# Varying a minibinder against TagH

The target was TagH, the teichoic acids export ATP-binding protein of Flavonifractor plautii.

Target sequence: MEPTGGSIERHGKIAALLELASGFDTELTVRENAYLRGAMLGYTRKFMDETYDSIIEFAELGRFQDRAFKQLSSGMKSRLAFSIASLVQPDILILDEVLSVGDGAFQKKSQEKILELLRGGVTTIFVSHSLGSVRSICNKVLWMEHGRQIAFGDTQHVTAVYERYLNKELSLEEAKQLFAEQDEAVG

Starting binder: QPRRSRRERIVERVVRTLEEYSDDGARFAVLDLGDEDDEDSSEDARKAFIRDLVAALEELLRRQ

The two are predicted to dock like this:
């Protein structure tokens, strides 16, 4: 069935790095899986034809494009999954604790690509307990405890108070008051 | 009525935060991932949270 402009049902406009490698068909080739994943993410065949060579080059899988997916190592599977997700421009990017995929040289390459996406302005949710990473990547922080919001605000402010809470220098109620007092002082 | 789990409440709050804070280039962290209180490993809880978050965000995007 041919697309007719705005009639394509969108799927998978969200890229979550932890879930990238799921859903591939192990009996299809690397090439076939790339196109299948692009279709699942809602991209046209024309877009995938224009993008496919870049995906394979980025993943460093040129010699393997016509091999069955099941023949790839786990690292090669991760490279393919990341390359598809990063090069087809997601609406929302979800990062889970780490900013890279794979090992060795690909880890650095994937990190650089993620940073490029961030500079391009993709909406990003970073799920992490590492305050260093959060401070370097994020401009806002949503702090949740026991399923309830303690704060949402600028990274430097929220992580500073969060760190005091972790060190047992503040209670949750004291932290809430600090954010409430900041709002009143500004207003 | 069954009470929402901690994870479900956090997912809902993230989605609402995105609806309310729609500036381009938003990069926000979610601290304290909503572990079920006692028996999930932190890795399994993170995976479940991510899966639930993806599903909720896909539904949000479809409504637009």
């Amino acid at each position: 069935m041919e697309p007719t402009g705005g009639s394509i049902e969108r799927h998978g406009k969200i890229a979550a790095l932890l879930e990238l490698a799921s859903g591939f068909d192990t009996e299809l080739t690397v090439r076939e899986n790339a196109y299948l994943r692009g279709a699942m993410l809602g991209y046209t065949r024309k877009f995938m034809d224009e993008t496919y060579d870049s995906i394979i080059e980025f993943a460093e899988l040129g010699r393997f494009q016509d091999r069955a997916f099941k023949q790839l190592s786990s690292g090669m599977k991760s490279r393919l999954a990341f390359s598809i997700a990063s090069l087809v421009q997601p609406d929302i990017l979800i990062l889970d604790e780490v900013l890279s995929v794979g090992d060795g040289a690909f880890q650095k390459k994937s990190q650089e690509k993620i940073l490029e996406l961030l500079r391009g302005g993709v909406t990003t949710i970073f799920v992490s307990h590492s305050l260093g990473s959060v401070r370097s990547i994020c401009n806002k922080v949503l702090w949740m405890e026991h399923g309830r919001q303690i704060a949402f605000g600028d990274t430097q402010h929220v992580t500073a108070v969060y760190e005091r809470y972790l060190n047992k220098e503040l209670s949750l109620e004291e932290a809430k008051q600090l954010f409430a007092e900041q709002d009143e002082a500004v207003g | 009525q069954p009470r929402r789990s901690r994870r479900e409440r956090i997912v809902e709050r993230v989605v609402r935060t995105l609806e309310e804070y729609s500036d381009d280039g938003a990069r926000f962290a979610v601290l304290d991932l909503g572990d079920e209180d006692d028996e999930d490993s932190s890795e399994d809880a993170r995976k479940a949270f991510i899966r639930d978050l993806v599903a909720a965000l896909e539904e949000l995007l479809r409504r637009q």

Every structure and outcome here was predicted by computation, and none was measured.

## 1. Positions 54 and 62

We began in the binder's second helix, with asparagine in place of Val54 and isoleucine in place of Arg62. The modelled interaction hardly changed. Both side chains at 54 only grazed the target's Ile14, Ala16 and Ile94, and neither at 62 made a lasting contact. The starting design remained our baseline.

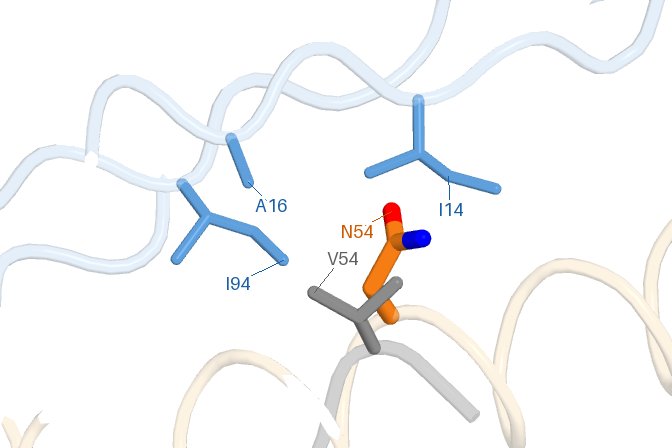
Asparagine in place of Val54 near Ile14, Ala16 and Ile94, with the old side chain gray, the new one orange and target residues blue. In every panel, a dashed line is a polar contact in that particular model; the discussion ignores those that don't recur across predictions.

## 2. Positions 31 and 46

With glutamate in place of Leu31 and leucine in place of Arg46, the modelled interaction got weaker. Leu31, on the binder's strand, had rested against the target's Val141 and Tyr162; glutamate turned to hydrogen-bond with the target's His129. Leucine at 46 could not keep arginine's salt bridges to the target's Asp96 and Glu97. Either loss could have mattered.

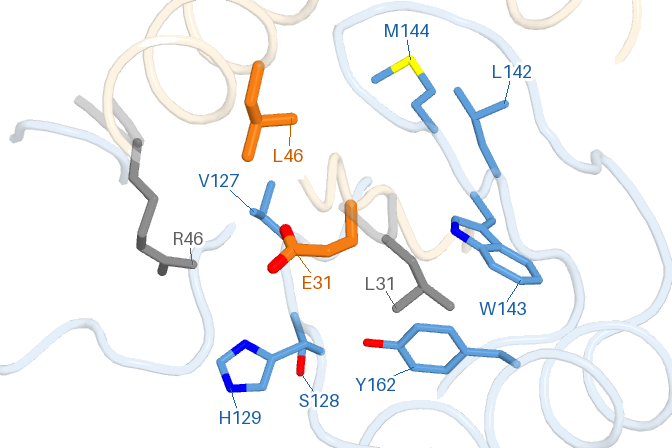
Glutamate at 31 and leucine at 46, with the target's Val127, His129 and Tyr162.

## 3. Positions 26 and 49

Next came histidine in place of Ala26 and tyrosine in place of Phe49, and the modelled interaction was far weaker. Ala26, just before the strand, had made a backbone hydrogen bond to the target's Thr124, while Phe49 had leaned on its Val127. The variant could not be placed reliably on the target, so contacts offered no explanation.

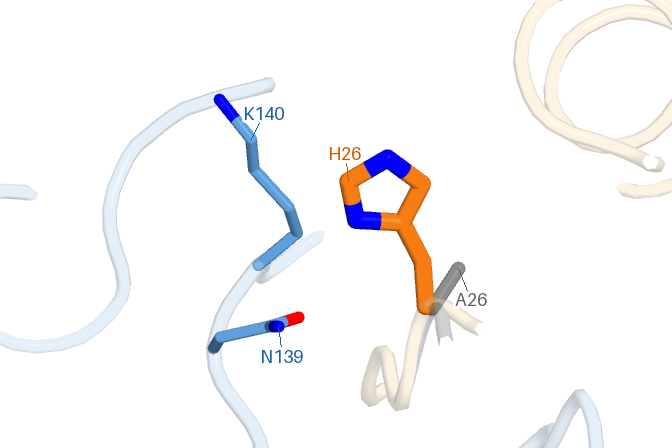
Histidine in place of Ala26, with the target's Asn139 and Lys140.

## 4. Positions 30 and 61

Tyrosine in place of Val30 and histidine in place of Leu61 weakened the modelled interaction. Tyrosine kept the backbone bond to the target's Phe126 and reached its Met144. Histidine left the target's Ile14 and Ile92 for His11 and Gly12. The new contacts may have been poor compensation for leucine's hydrophobic fit.

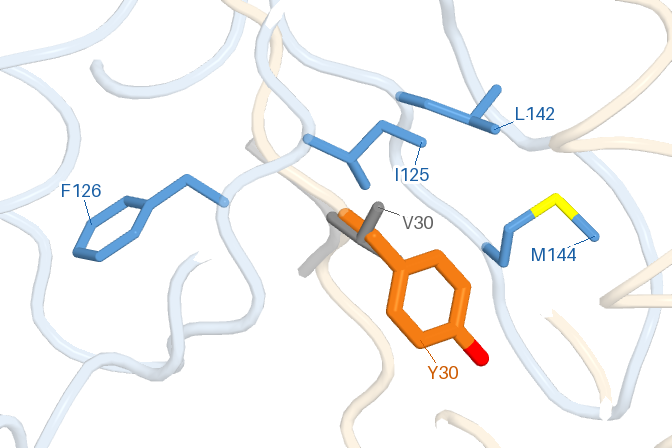
Tyrosine in place of Val30, near the target's Phe126 and Met144.

## 5. Positions 30 and 31

Alanine in place of Val30, with histidine in place of Leu31, made the modelled interaction much weaker. Alanine preserved the backbone bond to the target's Phe126. Histidine, however, moved against the target's His129, losing both leucine's packing and its backbone bonds to the target's Leu142 and Met144. This suggested that the end of the strand had slipped.

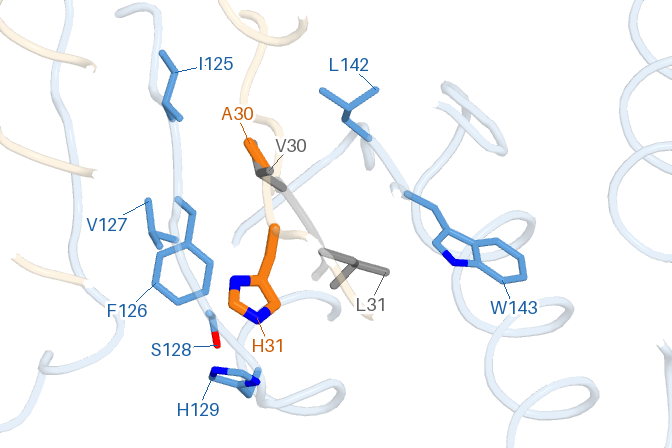
Alanine at 30 and histidine at 31, with the target's Phe126, His129 and Leu142.

## 6. Positions 24 and 53

We then had tyrosine in place of Asp24 and isoleucine in place of Leu53. The modelled interaction weakened. Loop position 24 had little contact to lose, but Leu53 had nestled against the target's Ile94 and Ile125, which isoleucine only brushed. Branching nearer the backbone may have spoiled that reach.

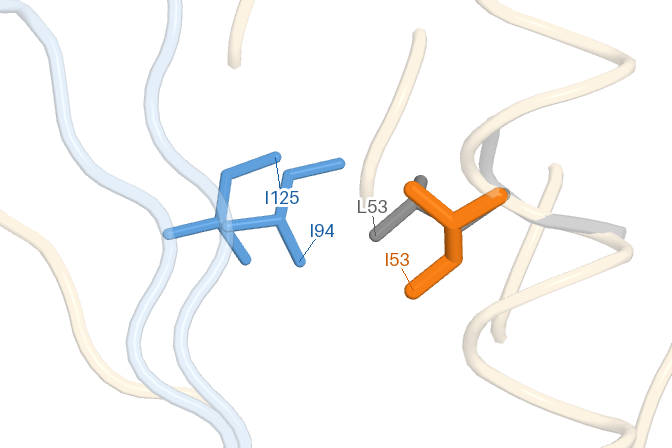
Isoleucine in place of Leu53, beside the target's Ile94 and Ile125.

## 7. Positions 32 and 42

With glycine in place of Asp32 and aspartate in place of Ser42, the modelled interaction got stronger. Asp32, just past the strand, had sat close to the target's Glu145, so glycine plausibly relieved a repulsion between negative charges. Position 42 had no lasting target contact either way, though its contribution could not be excluded. This variant became the baseline.

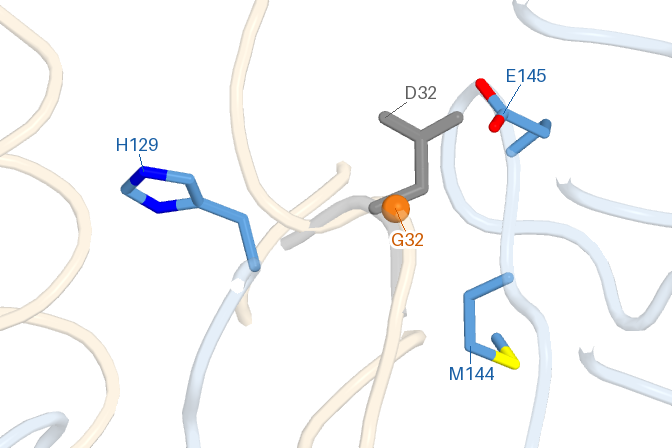
Glycine in place of Asp32, near the target's Met144 and Glu145.

## 8. Positions 17 and 62

Asparagine in place of Thr17 and alanine in place of Arg62 gave a weaker modelled interaction than the new baseline. Position 17, in the first helix, still met the target's Phe152, and 62 stayed clear. Perhaps the more polar asparagine suited an aromatic neighbour less well, but the contacts left the cause unclear.

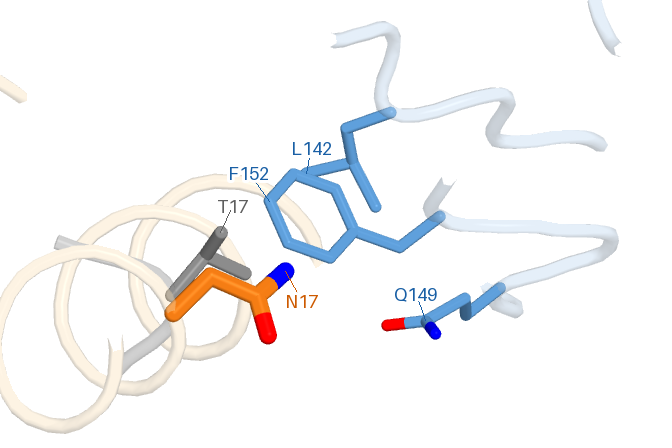
Asparagine in place of Thr17, near the target's Phe152.

## 9. Positions 25 and 49

Serine in place of Gly25 and leucine in place of Phe49 left the modelled interaction about level. Serine kept a backbone bond to the target's Asn139 but lost the one to its Gly121, and leucine let go of its Val127. Neither lost contact seemed essential, and the baseline stood.

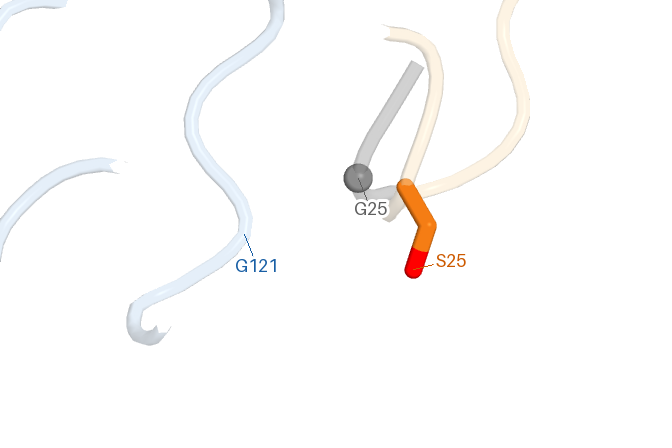
Serine in place of Gly25, with the target's Gly121.

## 10. Positions 9 and 18

In the first helix, lysine in place of Arg9 and valine in place of Leu18 made little difference to the modelled interaction. Lysine still lay against the target's Gly147, though without arginine's hydrogen bonds to the backbone there. Valine retained leucine's contact with the target's Ile125. These conservative replacements were tolerated but not kept.

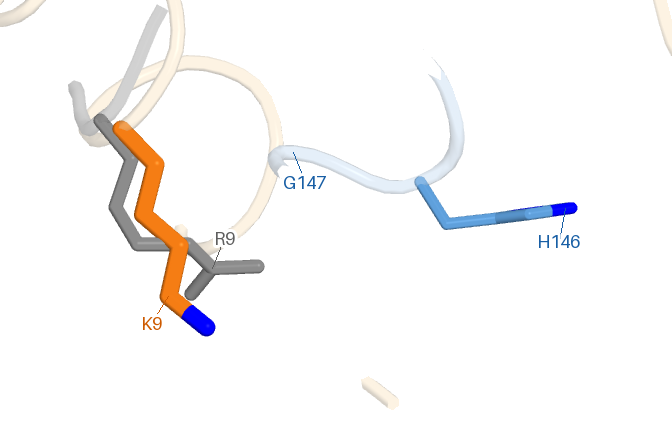
Lysine in place of Arg9, beside the target's His146 and Gly147.

## 11. Positions 27 and 31

For histidine in place of Arg27 and glutamate in place of Leu31, the modelled interaction came out weaker. Both kept their backbone bonds. Histidine exchanged a hydrogen bond to the target's Ile137 backbone for one to its Val122. Glutamate held the target's Tyr162 but lost its Leu131 and Val141, again suggesting that charge suited this hydrophobic patch poorly.

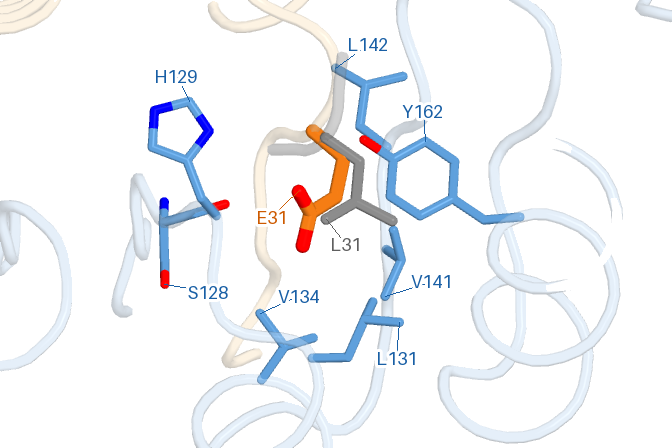
Glutamate in place of Leu31, with the target's Leu131, Val141 and Tyr162.

## 12. Positions 6 and 31

Leucine in place of Arg6 and proline in place of Leu31 weakened the modelled interaction sharply. Position 6 still touched the target's His146. Proline found the target's Val141, Trp143 and Tyr162, but the backbone bonds to its Leu142 and Met144 vanished. Proline has no amide hydrogen to donate, so broken strand pairing was the likely cause.

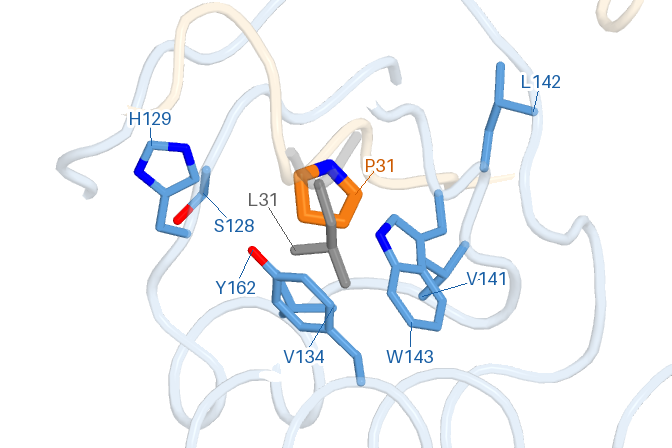
Proline in place of Leu31, near the target's Val141, Leu142 and Trp143.

## 13. Positions 13 and 31

Now take aspartate in place of Arg13 and tryptophan in place of Leu31: the modelled interaction got weaker. Arg13 had lain across the target's Leu142 and Met144 and hydrogen-bonded to its Gln149; the short aspartate did neither. Tryptophan kept the backbone bonds and touched more of the target, including Val134 and Trp143, but that did not rescue the pair.

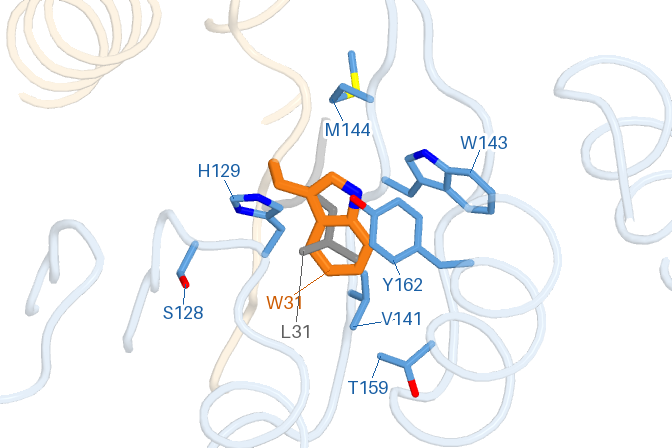
Tryptophan in place of Leu31, among the target's Val141, Trp143 and Tyr162.

## 14. Positions 28 and 50

Aspartate in place of Phe28 and phenylalanine in place of Ile50 produced a weaker modelled interaction. Position 28 stayed paired with the target's backbone but no longer pressed against its Lys140 and Phe152, a plausible cost of losing a hydrophobic side chain. Phenylalanine at 50 added the target's Leu18, while nearby binder residues Arg46 and Leu53 lost packing.

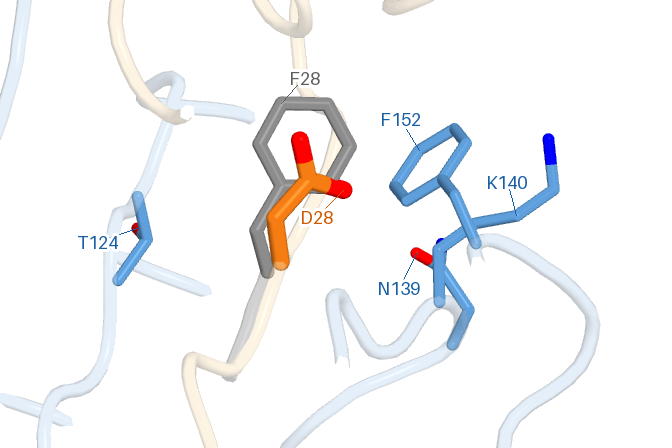
Aspartate in place of Phe28, near the target's Lys140 and Phe152.

## 15. Positions 13 and 46

With tyrosine in place of Arg13 and lysine in place of Arg46, the modelled interaction weakened. Tyrosine touched the target's Met144 and Gln149 but lost its Leu142 and the hydrogen bond. Lysine stayed beside the target's Asp96 without forming the salt bridge. Arginine's reach and hydrogen bonding may have mattered at either site.

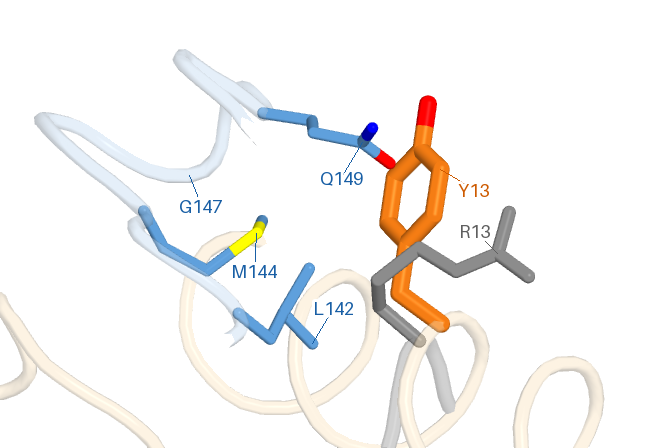
Tyrosine in place of Arg13, with the target's Leu142, Met144 and Gln149.

## 16. Positions 18 and 62

Tyrosine in place of Leu18 and glycine in place of Arg62 left the modelled interaction essentially unchanged. The ring shifted from the target's Ile125 to its Ile92 and Thr123, apparently an even trade. Position 62 again made no lasting contact, and the baseline stayed.

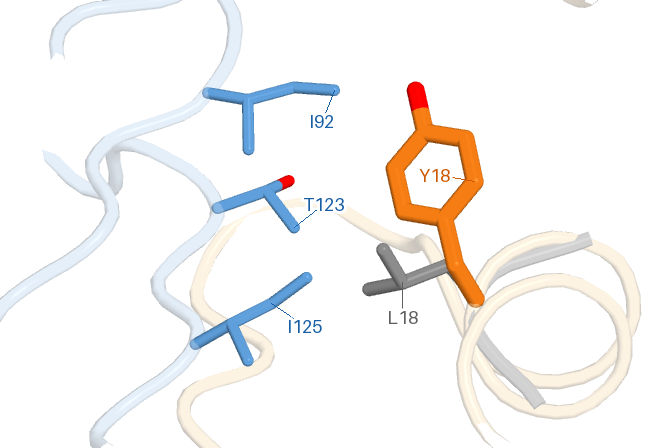
Tyrosine at binder position 18, near the target's Ile92, Thr123 and Ile125.

## 17. Positions 26 and 28

Aspartate in place of Ala26 and leucine in place of Phe28 strengthened the modelled interaction. Both retained their backbone bonds. Aspartate added a hydrogen bond to the target's Asn139 and a salt bridge to its Lys140. Leucine kept phenylalanine's packing and also reached the target's Val141 and Leu142. Complementary charge, a snugger hydrophobic fit or both could have helped, and this became the baseline.

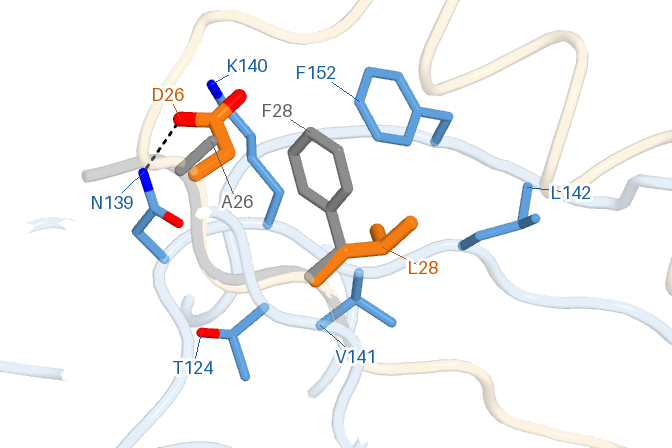
Aspartate at 26 and leucine at 28, with the target's Asn139, Lys140, Leu142 and Phe152.

## 18. Positions 18 and 22

Isoleucine in place of Leu18 and tyrosine in place of Ser22 made the modelled interaction weaker. Isoleucine still met the target's Ile125, and tyrosine reached its Arg10 and Thr123, which serine had not. Meanwhile the binder's Gly25 lost a backbone bond to that Thr123, so the bulky ring may have disturbed the loop.

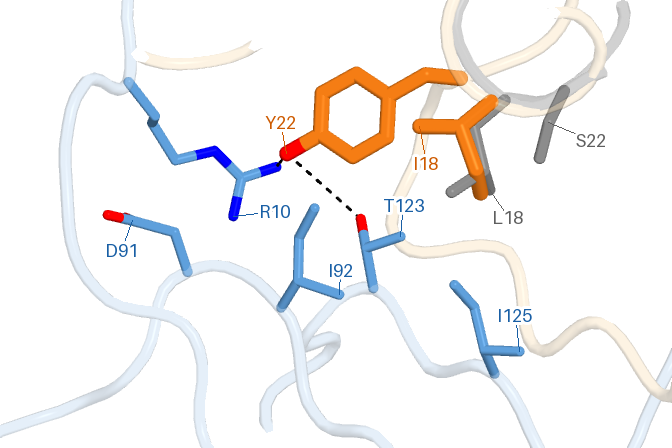
Isoleucine at binder position 18 and tyrosine at 22, with the target's Arg10, Thr123 and Ile125.

## What TagH wanted from a binder

The best design was variant 17, carrying Asp26, Leu28, Gly32 and Asp42. Its interface was predicted with confidence, and its modelled interaction was stronger than the starting design's.

Final binder: QPRRSRRERIVERVVRTLEEYSDDGDRLAVLGLGDEDDEDSDEDARKAFIRDLVAALEELLRRQ

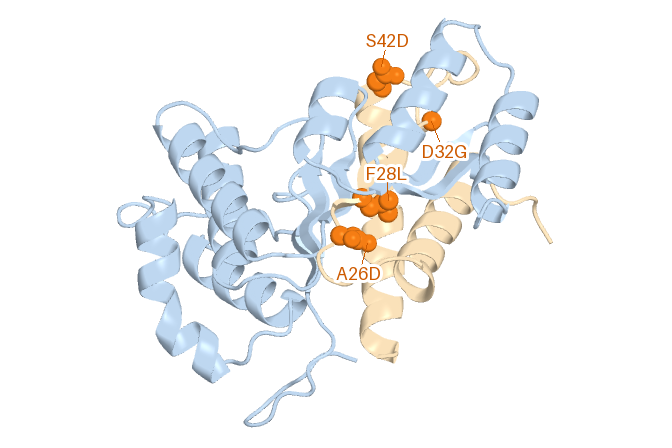
The final complex, with the target pale blue, the binder pale orange and side chains that differ from the start as orange spheres.

Replacements always came in pairs, so each preference was an inference. Above all, the predictions favored intact backbone pairing of binder residues 26 to 31 between the target's Thr124–Phe126 and Asn139–Met144 segments. Along that stretch, they favored an acid at 26, facing the target's Lys140, and leucine at 28 and 31 for the hydrophobic surfaces. Every variant that changed Leu31 had a weaker modelled interaction, especially those with histidine or proline, which lost its backbone bonds. Aspartate was best avoided at 28, and at 32 beside the target's Glu145.

In the helices, the predictions favored keeping Arg13 over the target's Leu142 and Met144, Arg46 beside its Asp96, and leucines at 53 and 61 against its isoleucines. Binder positions 9, 18, 54 and 62 seemed more forgiving. Bulky rings that added contacts brought no predicted gain; the improvements came with better matched charges and an undisturbed strand.